# Mutants of a minibinder against a glyoxalase-like protein

The target was a glyoxalase-like domain-containing protein from *Micromonospora*.

Target sequence: MDEQITPILRTDNAEAAVAWYGRLGFTKDWEHRFEPDLPLFVSISRGPMRIFLSEHKGDARPDTLLYLSVHDIDAVAAEFGLSVQQAPWGPEIEVRDPDGNRLRLGATQS

Starting minibinder: SVNHLSDKELRALAKEYIKSGKAKIEVLPNGDYVVTVKLKDKKKKLGFFYDKKGNFLAMSYPGFLADEVDPEEVALAKAVANKAIALYLEELKQ

The two are predicted to dock like this:
């Protein structure tokens, strides 16, 4: 059984967050509401990258930082109207999702 | 505490929880699973998420904070959920 990590990000509006992550190529795998009156819990993915989005106050706090190594950093920069920064450790951009979570993207090897 | 349960005892408890409705396994659209386990406080339950291979992904406290529940109760619920999904997947192989 391979080890894995599953980030859980706080969102106040999972529908809006799903749409925003779609701009980064993520798709919604499912949404789950434990009771009709409870907030949403959502899974999104892009290739091997999986993120949970939780509207539950007890799961996650806003303003979390994730680092994503991606093949398409230039395309993402164009989507968000950003220039790719040439840091000493390589090309990088940072975007904020609607809830203030920070996604720092760098280019994959090869 | 849960540390004193044998594997046989935990398997039996997981089957009992499923049969009584205290635990429930749901298959999600992409083949992931969620196992919910009702707590002593009937208004509270825990959610345990697994991928389609049965690997544990995360747990959630829907509608309440983690410090509102006894940690030993959480530990038991997690052990039961893990055993319940394992038994479910064993059954699918047969």
């Amino acid at each position: 059984m391979d080890e894995q990590i599953t980030p859980i990000l706080r969102t106040d509006n999972a529908e809006a967050a799903v749409a925003w992550y779609g701009r980064l190529g993520f798709t919604k795998d499912w949404e789950h509401r434990f009771e009709p009156d409870l907030p949403l819990f959502v899974s999104i993915s892009r290739g091997p990258m999986r993120i949970f989005l939780s509207e539950h106050k007890g799961d996650a706090r806003p303003d979390t930082l994730l680092y994503l190594s991606v093949h398409d950093i230039d395309a993402v920069a164009a989507e968000f109207g950003l220039s790719v920064q040439q840091a000493p450790w390589g090309p990088e951009i940072e975007v904020r999702d609607p809830d203030g979570n920070r996604l720092r993207l760098g280019a994959t090897q090869s | 505490s849960v540390n004193h349960l044998s594997d046989k005892e935990l398997r039996a408890l997981a089957k009992e929880y499923i049969k009584s409705g205290k635990a429930k396994i749901e298959v999600l659209p992409n083949g992931d699973y969620v196992v919910t386990v009702k707590l002593k406080d009937k208004k509270k339950k825990l959610g345990f998420f697994y991928d389609k291979k049965g690997n544990f992904l995360a747990m959630s406290y829907p509608g309440f904070l983690a410090d509102e529940v006894d940690p030993e109760e959480v530990a038991l619920a997690k052990a039961v959920a893990n055993k319940a999904i394992a038994l479910y997947l064993e059954e699918l192989k047969q």

All structures and binding effects described here were computed, not measured.

## 1. F49M

With F49M, interaction with the target was predicted to be favoured. On the binder's third strand, F49 had packed against target W30, H32, F34, F41 and F52. Methionine kept W30, F41 and F52, while binder V34 picked up target H32. A flexible chain may fit this aromatic cluster better than a rigid ring. The mutant became the reference, the design against which the next was compared.

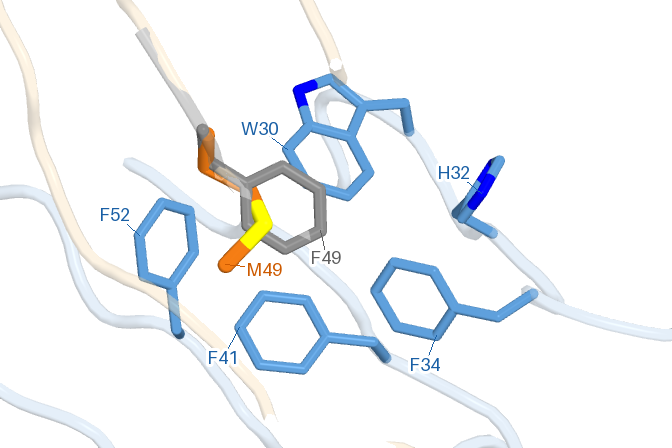
F49M beside target W30, H32, F34, F41 and F52, with the old side chain gray, the new one orange and target residues blue. The close-ups each come from a single predicted structure, whose polar contacts are dashed; the text counts only contacts that most of the models share.

## 2. M49F/F56L/L57Q

Relative to the reference, M49F/F56L/L57Q lowered predicted affinity. The restored ring reached target H32 and F34 but lost F52, and binder loop residue 56 lost its backbone hydrogen bond to target Q4. On the fourth strand, binder Q57 gave up packing on target R50 and hydrogen-bonded to Q4. No single mutation could be blamed.

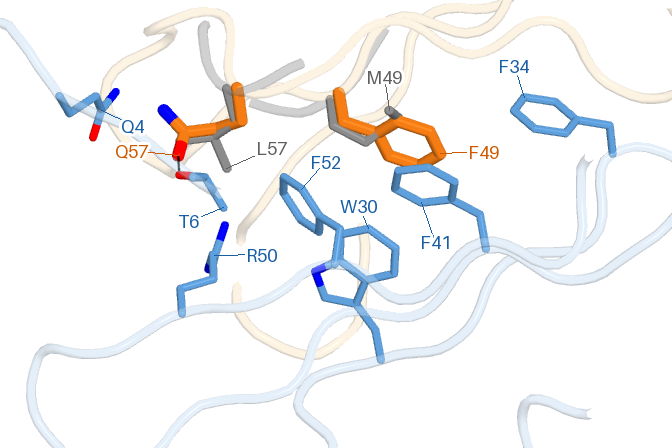
M49F and L57Q near target Q4, W30, F34, F41, R50 and F52.

## 3. Y61F

In silico, the affinity of Y61F was on par with the reference. This fourth-strand residue hydrogen-bonded to target D59 through its backbone before and after, so the hydroxyl appeared dispensable. The mutation was not kept at this stage.

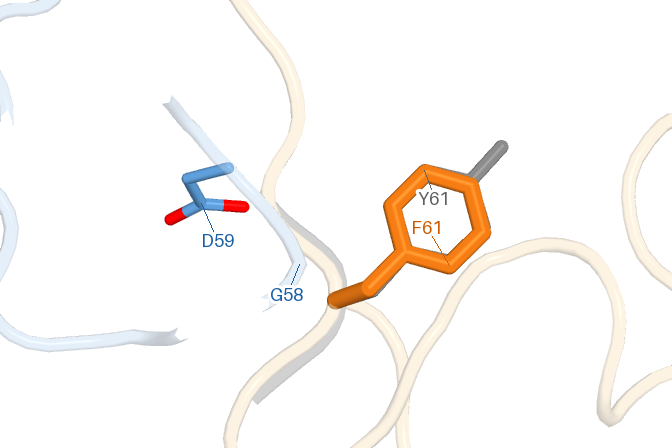
Y61F beside target G58 and D59.

## 4. N30D

Under N30D, modelled interaction with the target was disfavoured. The binder's loop asparagine had only grazed target D29, W30 and R50. Aspartate placed a negative charge close to D29, which probably caused repulsion.

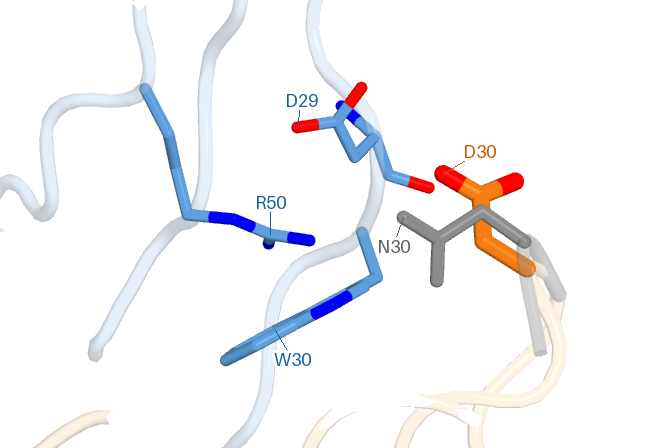
N30D beside target D29, W30 and R50.

## 5. N30W

Against the reference, N30W sharply lowered predicted affinity. The light contacts of binder N30 gave way to a model with no reliable placement, so contacts could not explain the loss. The loop may lack room for so large a ring.

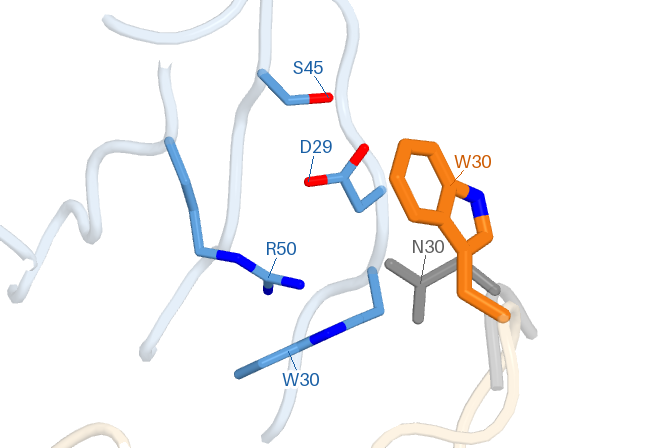
N30W near target D29, W30, S45 and R50.

## 6. N30M/V34M/S60H

The computed affinity of N30M/V34M/S60H fell far below the reference. Binder M30 packed on target D29, second-strand M34 kept valine's partners, and fourth-strand H60 added target H56 to serine's contacts. However, binder K45, F56 and A58 lost contacts with target E35, Q4 and F52, respectively. The three larger side chains may together have disturbed the fit.

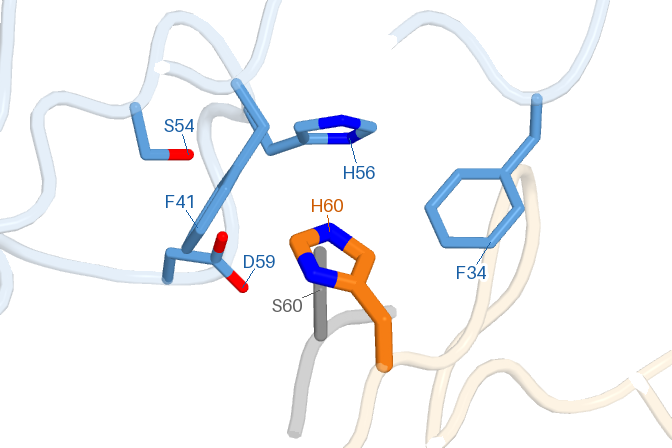
S60H among target F34, F41, S54, H56 and D59.

## 7. Y61F/P62A/E73D

With Y61F/P62A/E73D, the predicted interaction was favoured. Binder F61 kept the backbone bond to target D59. In the following loop, proline had packed on target F34 and H56, whereas alanine touched only F34. Binder residue 73, in the second helix, made no stable contact in either form. Since Y61F alone had been neutral, the gain probably involved the other mutations, though the contacts did not explain it. This mutant became the reference.

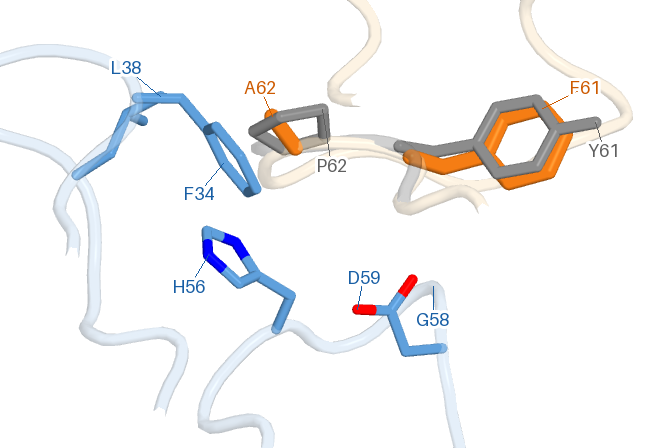
P62A and Y61F near target F34, L38, H56, G58 and D59.

## 8. L57D

Compared with the reference, L57D reduced predicted affinity. Binder L57 had packed on target F52 and formed a backbone hydrogen bond to T6. Aspartate still contacted both and added a salt bridge to target R50, but binder M49 lost F52. The bridge may not have repaid the cost of putting a polar group against an aromatic ring, consistent with the earlier mutant containing L57Q.

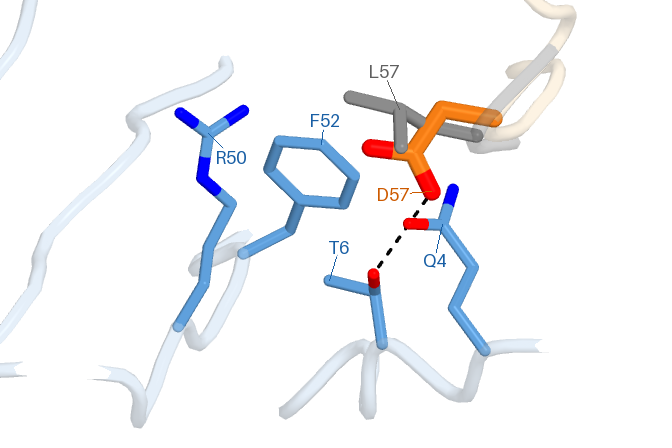
L57D beside target Q4, T6, R50 and F52.

## 9. D32E/M49F/A62G

In silico, the affinity of D32E/M49F/A62G declined. On the second strand, binder E32 kept aspartate's hydrogen bond to target W30 and salt bridge to R50, but no longer packed on W30. Binder residues 34, 49, 60 and 62 all lost packing on target F34, and F49 also exchanged target F52 for H32. Poorer coverage of these rings plausibly outweighed a new backbone bond from binder F61 to target H56.

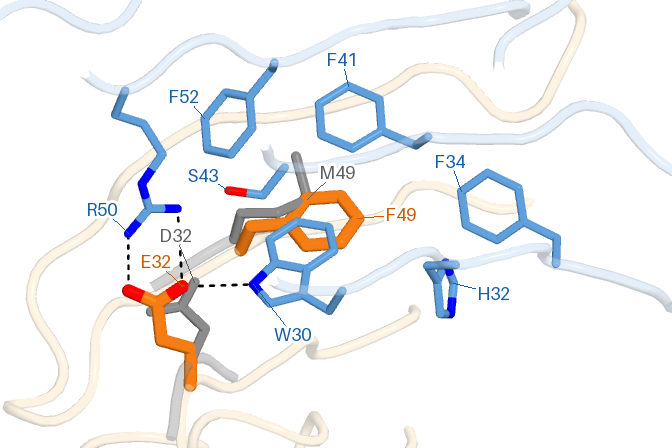
M49F and D32E near target W30, H32, F34, F41, R50 and F52.

## 10. A62F

Under A62F, the modelled interaction was strongly disfavoured. Phenylalanine kept alanine's contact with target F34 and added H56, but binder M49 and S60 both lost F34. A bulky loop residue probably kept these neighbours from reaching the ring.

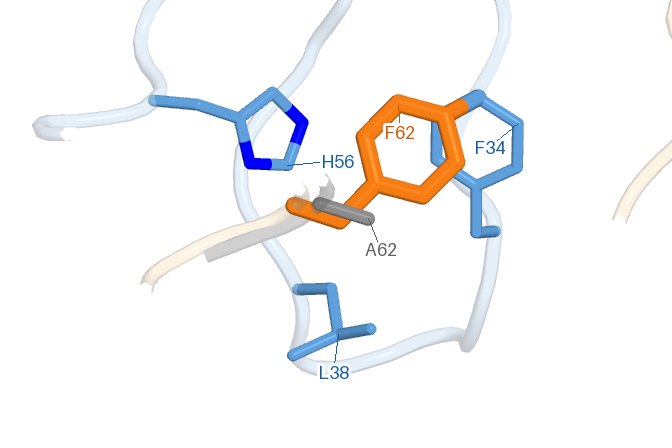
A62F beside target F34, L38 and H56.

## 11. E26D/M49F/F56M

With the reference as baseline, E26D/M49F/F56M lowered predicted affinity. On the first strand, binder E26 had packed on and hydrogen-bonded to target H32; the shorter aspartate did neither. Binder F49 again traded target F52 for H32, and M56 merely brushed target Q4, where phenylalanine had made no stable contact. New contacts between binder N55 and target D2 apparently did not compensate.

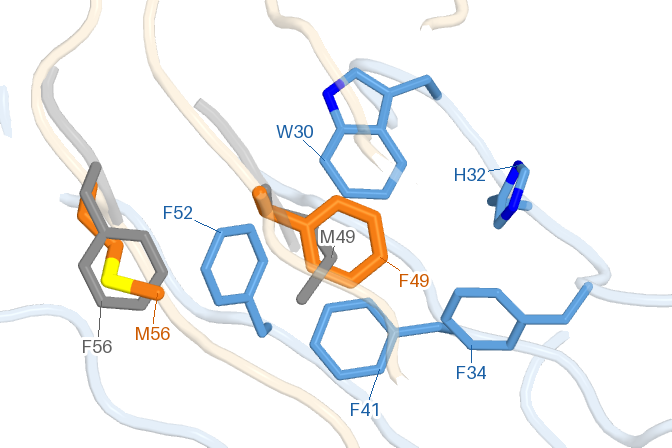
M49F and F56M, with target W30, H32, F34, F41 and F52.

## 12. K45Y

The computed affinity of K45Y improved over the reference. On the third strand, lysine had packed on target E35 and formed a salt bridge with it. Tyrosine kept the packing and reached target L38, while binder K24 took over the bridge and hydrogen-bonded to the backbone of target F34. The ring thus seemed to add nonpolar contact without leaving the acid unpaired. K45Y was carried forward.

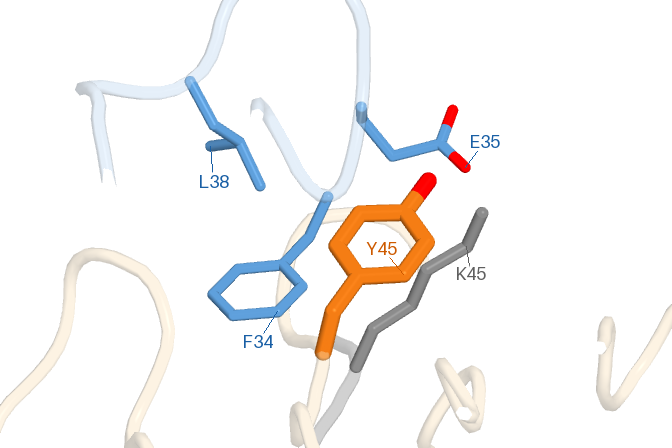
K45Y beside target F34, E35 and L38.

## 13. L5Y/N30Q/M49F

With L5Y/N30Q/M49F, the predicted interaction was heavily disfavoured. Binder loop residue 5 stayed off the interface, Q30 packed on target D29, and F49 gained target H32 but lost F34 and F52. Binder K24 lost both its bonds, and E26 stopped packing on target H32. These losses may have outweighed new contacts from binder K43 and Y45.

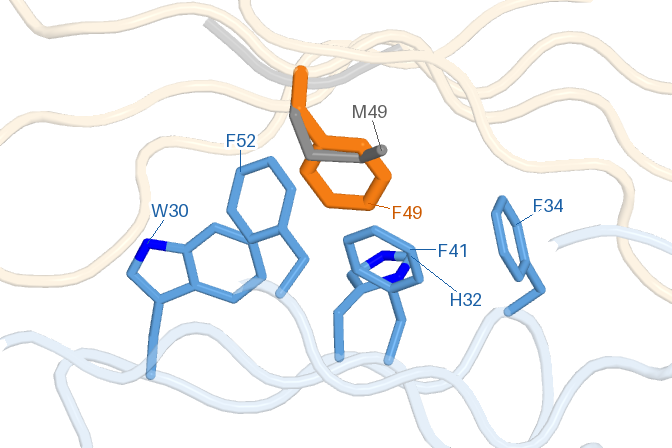
M49F among target W30, H32, F34, F41 and F52.

## 14. K42E/F56L/A66P

Relative to the reference, K42E/F56L/A66P raised predicted affinity. All three sites lay in binder loops. Residue 42 made no stable contact before or after, L56 lost the backbone bond to target Q4, and P66 packed on target G58, a contact alanine had lacked. Binder P29 and M49 lost target W30 and F52, respectively. Proline may have stiffened its loop, but its effect was not isolated. This mutant became the reference.

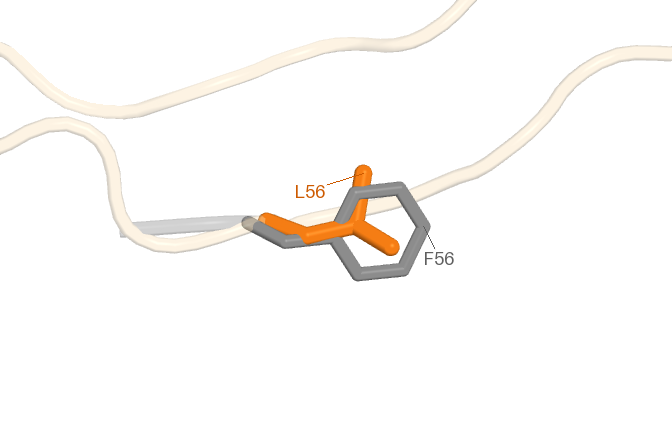
F56L, with no target residue close enough to be drawn.

## 15. K24G/L28N/G47A

In silico, the affinity of K24G/L28N/G47A dropped steeply. On the binder's first strand, G24 lost lysine's bonds to target F34 and E35, while N28 kept leucine's contact with target W30. Third-strand A47 packed on target F34, which glycine had only grazed, but binder V34 lost that ring and Y45 lost target E35. Weakened contact around the target's F34–E35 loop was a plausible cause.

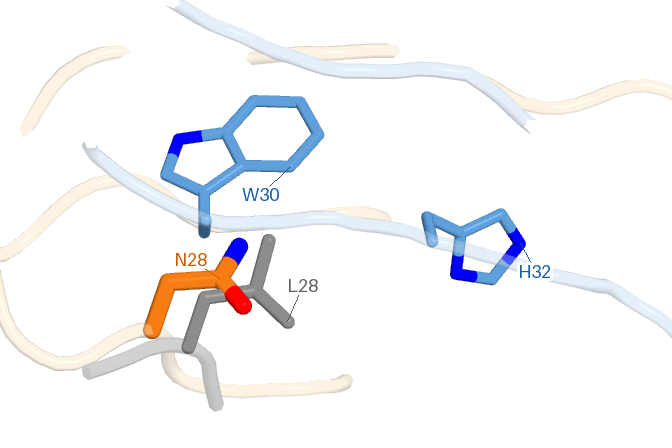
L28N beside target W30 and H32.

## 16. E26I/F61L/F64Y

Under E26I/F61L/F64Y, the modelled interaction was markedly disfavoured. Binder I26 could not form glutamate's hydrogen bond and scarcely reached target H32. Binder L61 kept the backbone bond to target D59 but lost packing on G58, and loop residue 64 remained peripheral. Binder K24 also lost both bonds, suggesting that the first strand had loosened its hold.

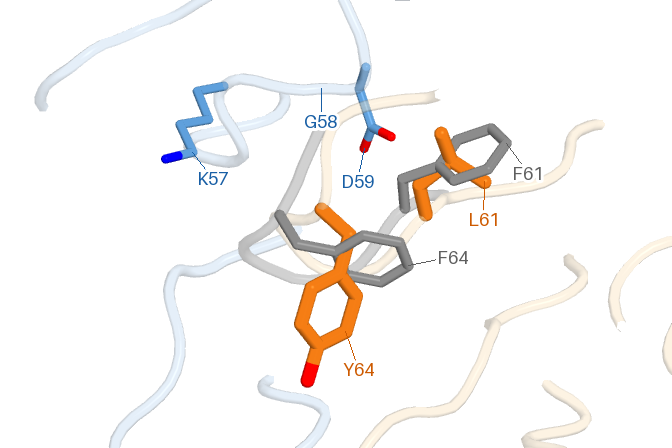
F61L and F64Y near target K57, G58 and D59.

## 17. D32G

Against the reference, D32G lowered predicted affinity. Glycine removed the hydrogen bond and packing with target W30 and the salt bridge to R50, which probably explained the decline. Binder P29 regained target W30, but binder A58 lost target I8.

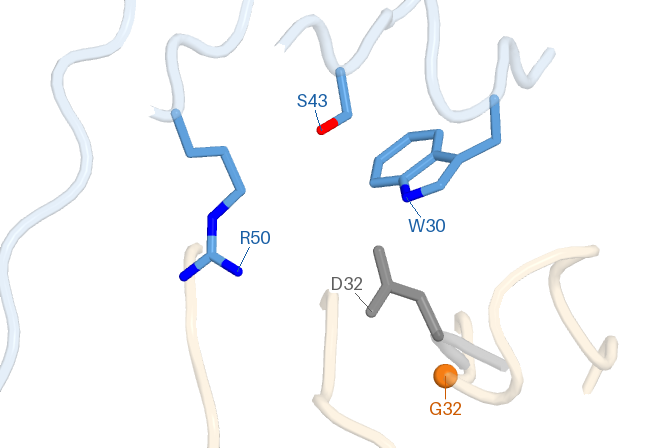
D32G beside target W30, S43 and R50.

## Best design and target preferences

The best design was mutant 14, which carried K42E/K45Y/F49M/F56L/Y61F/P62A/A66P/E73D. It had a confidently modelled interface and far higher predicted affinity than the starting design.

Best sequence: SVNHLSDKELRALAKEYIKSGKAKIEVLPNGDYVVTVKLKDEKKYLGFMYDKKGNLLAMSFAGFLPDEVDPEDVALAKAVANKAIALYLEELKQ

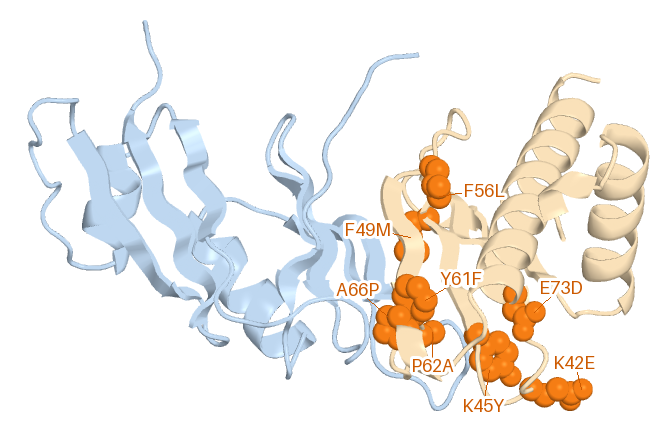
The final complex, with the target pale blue, the binder pale orange and side chains that differ from the start as orange spheres.

The predictions favoured moderately sized nonpolar side chains over the target's aromatic patch of W30, F34, F41 and F52: methionine at binder position 49, leucine at 57 and alanine at 62. Around this patch they favoured binder D32 against target W30 and R50, and binder Y45 against target E35, with binder K24 supplying the countercharge. Binder E26 against target H32, and F61 and P66 against target G58, also belonged to the preferred interface, although their benefit was not shown individually.

The predictions argued against phenylalanine at binder positions 49 and 62, aspartate at 57 and glycine at 32. Every mutant that replaced binder N30, beside target D29, also fared worse. Added contacts tended not to help when neighbouring residues lost their packing on the target's aromatic rings.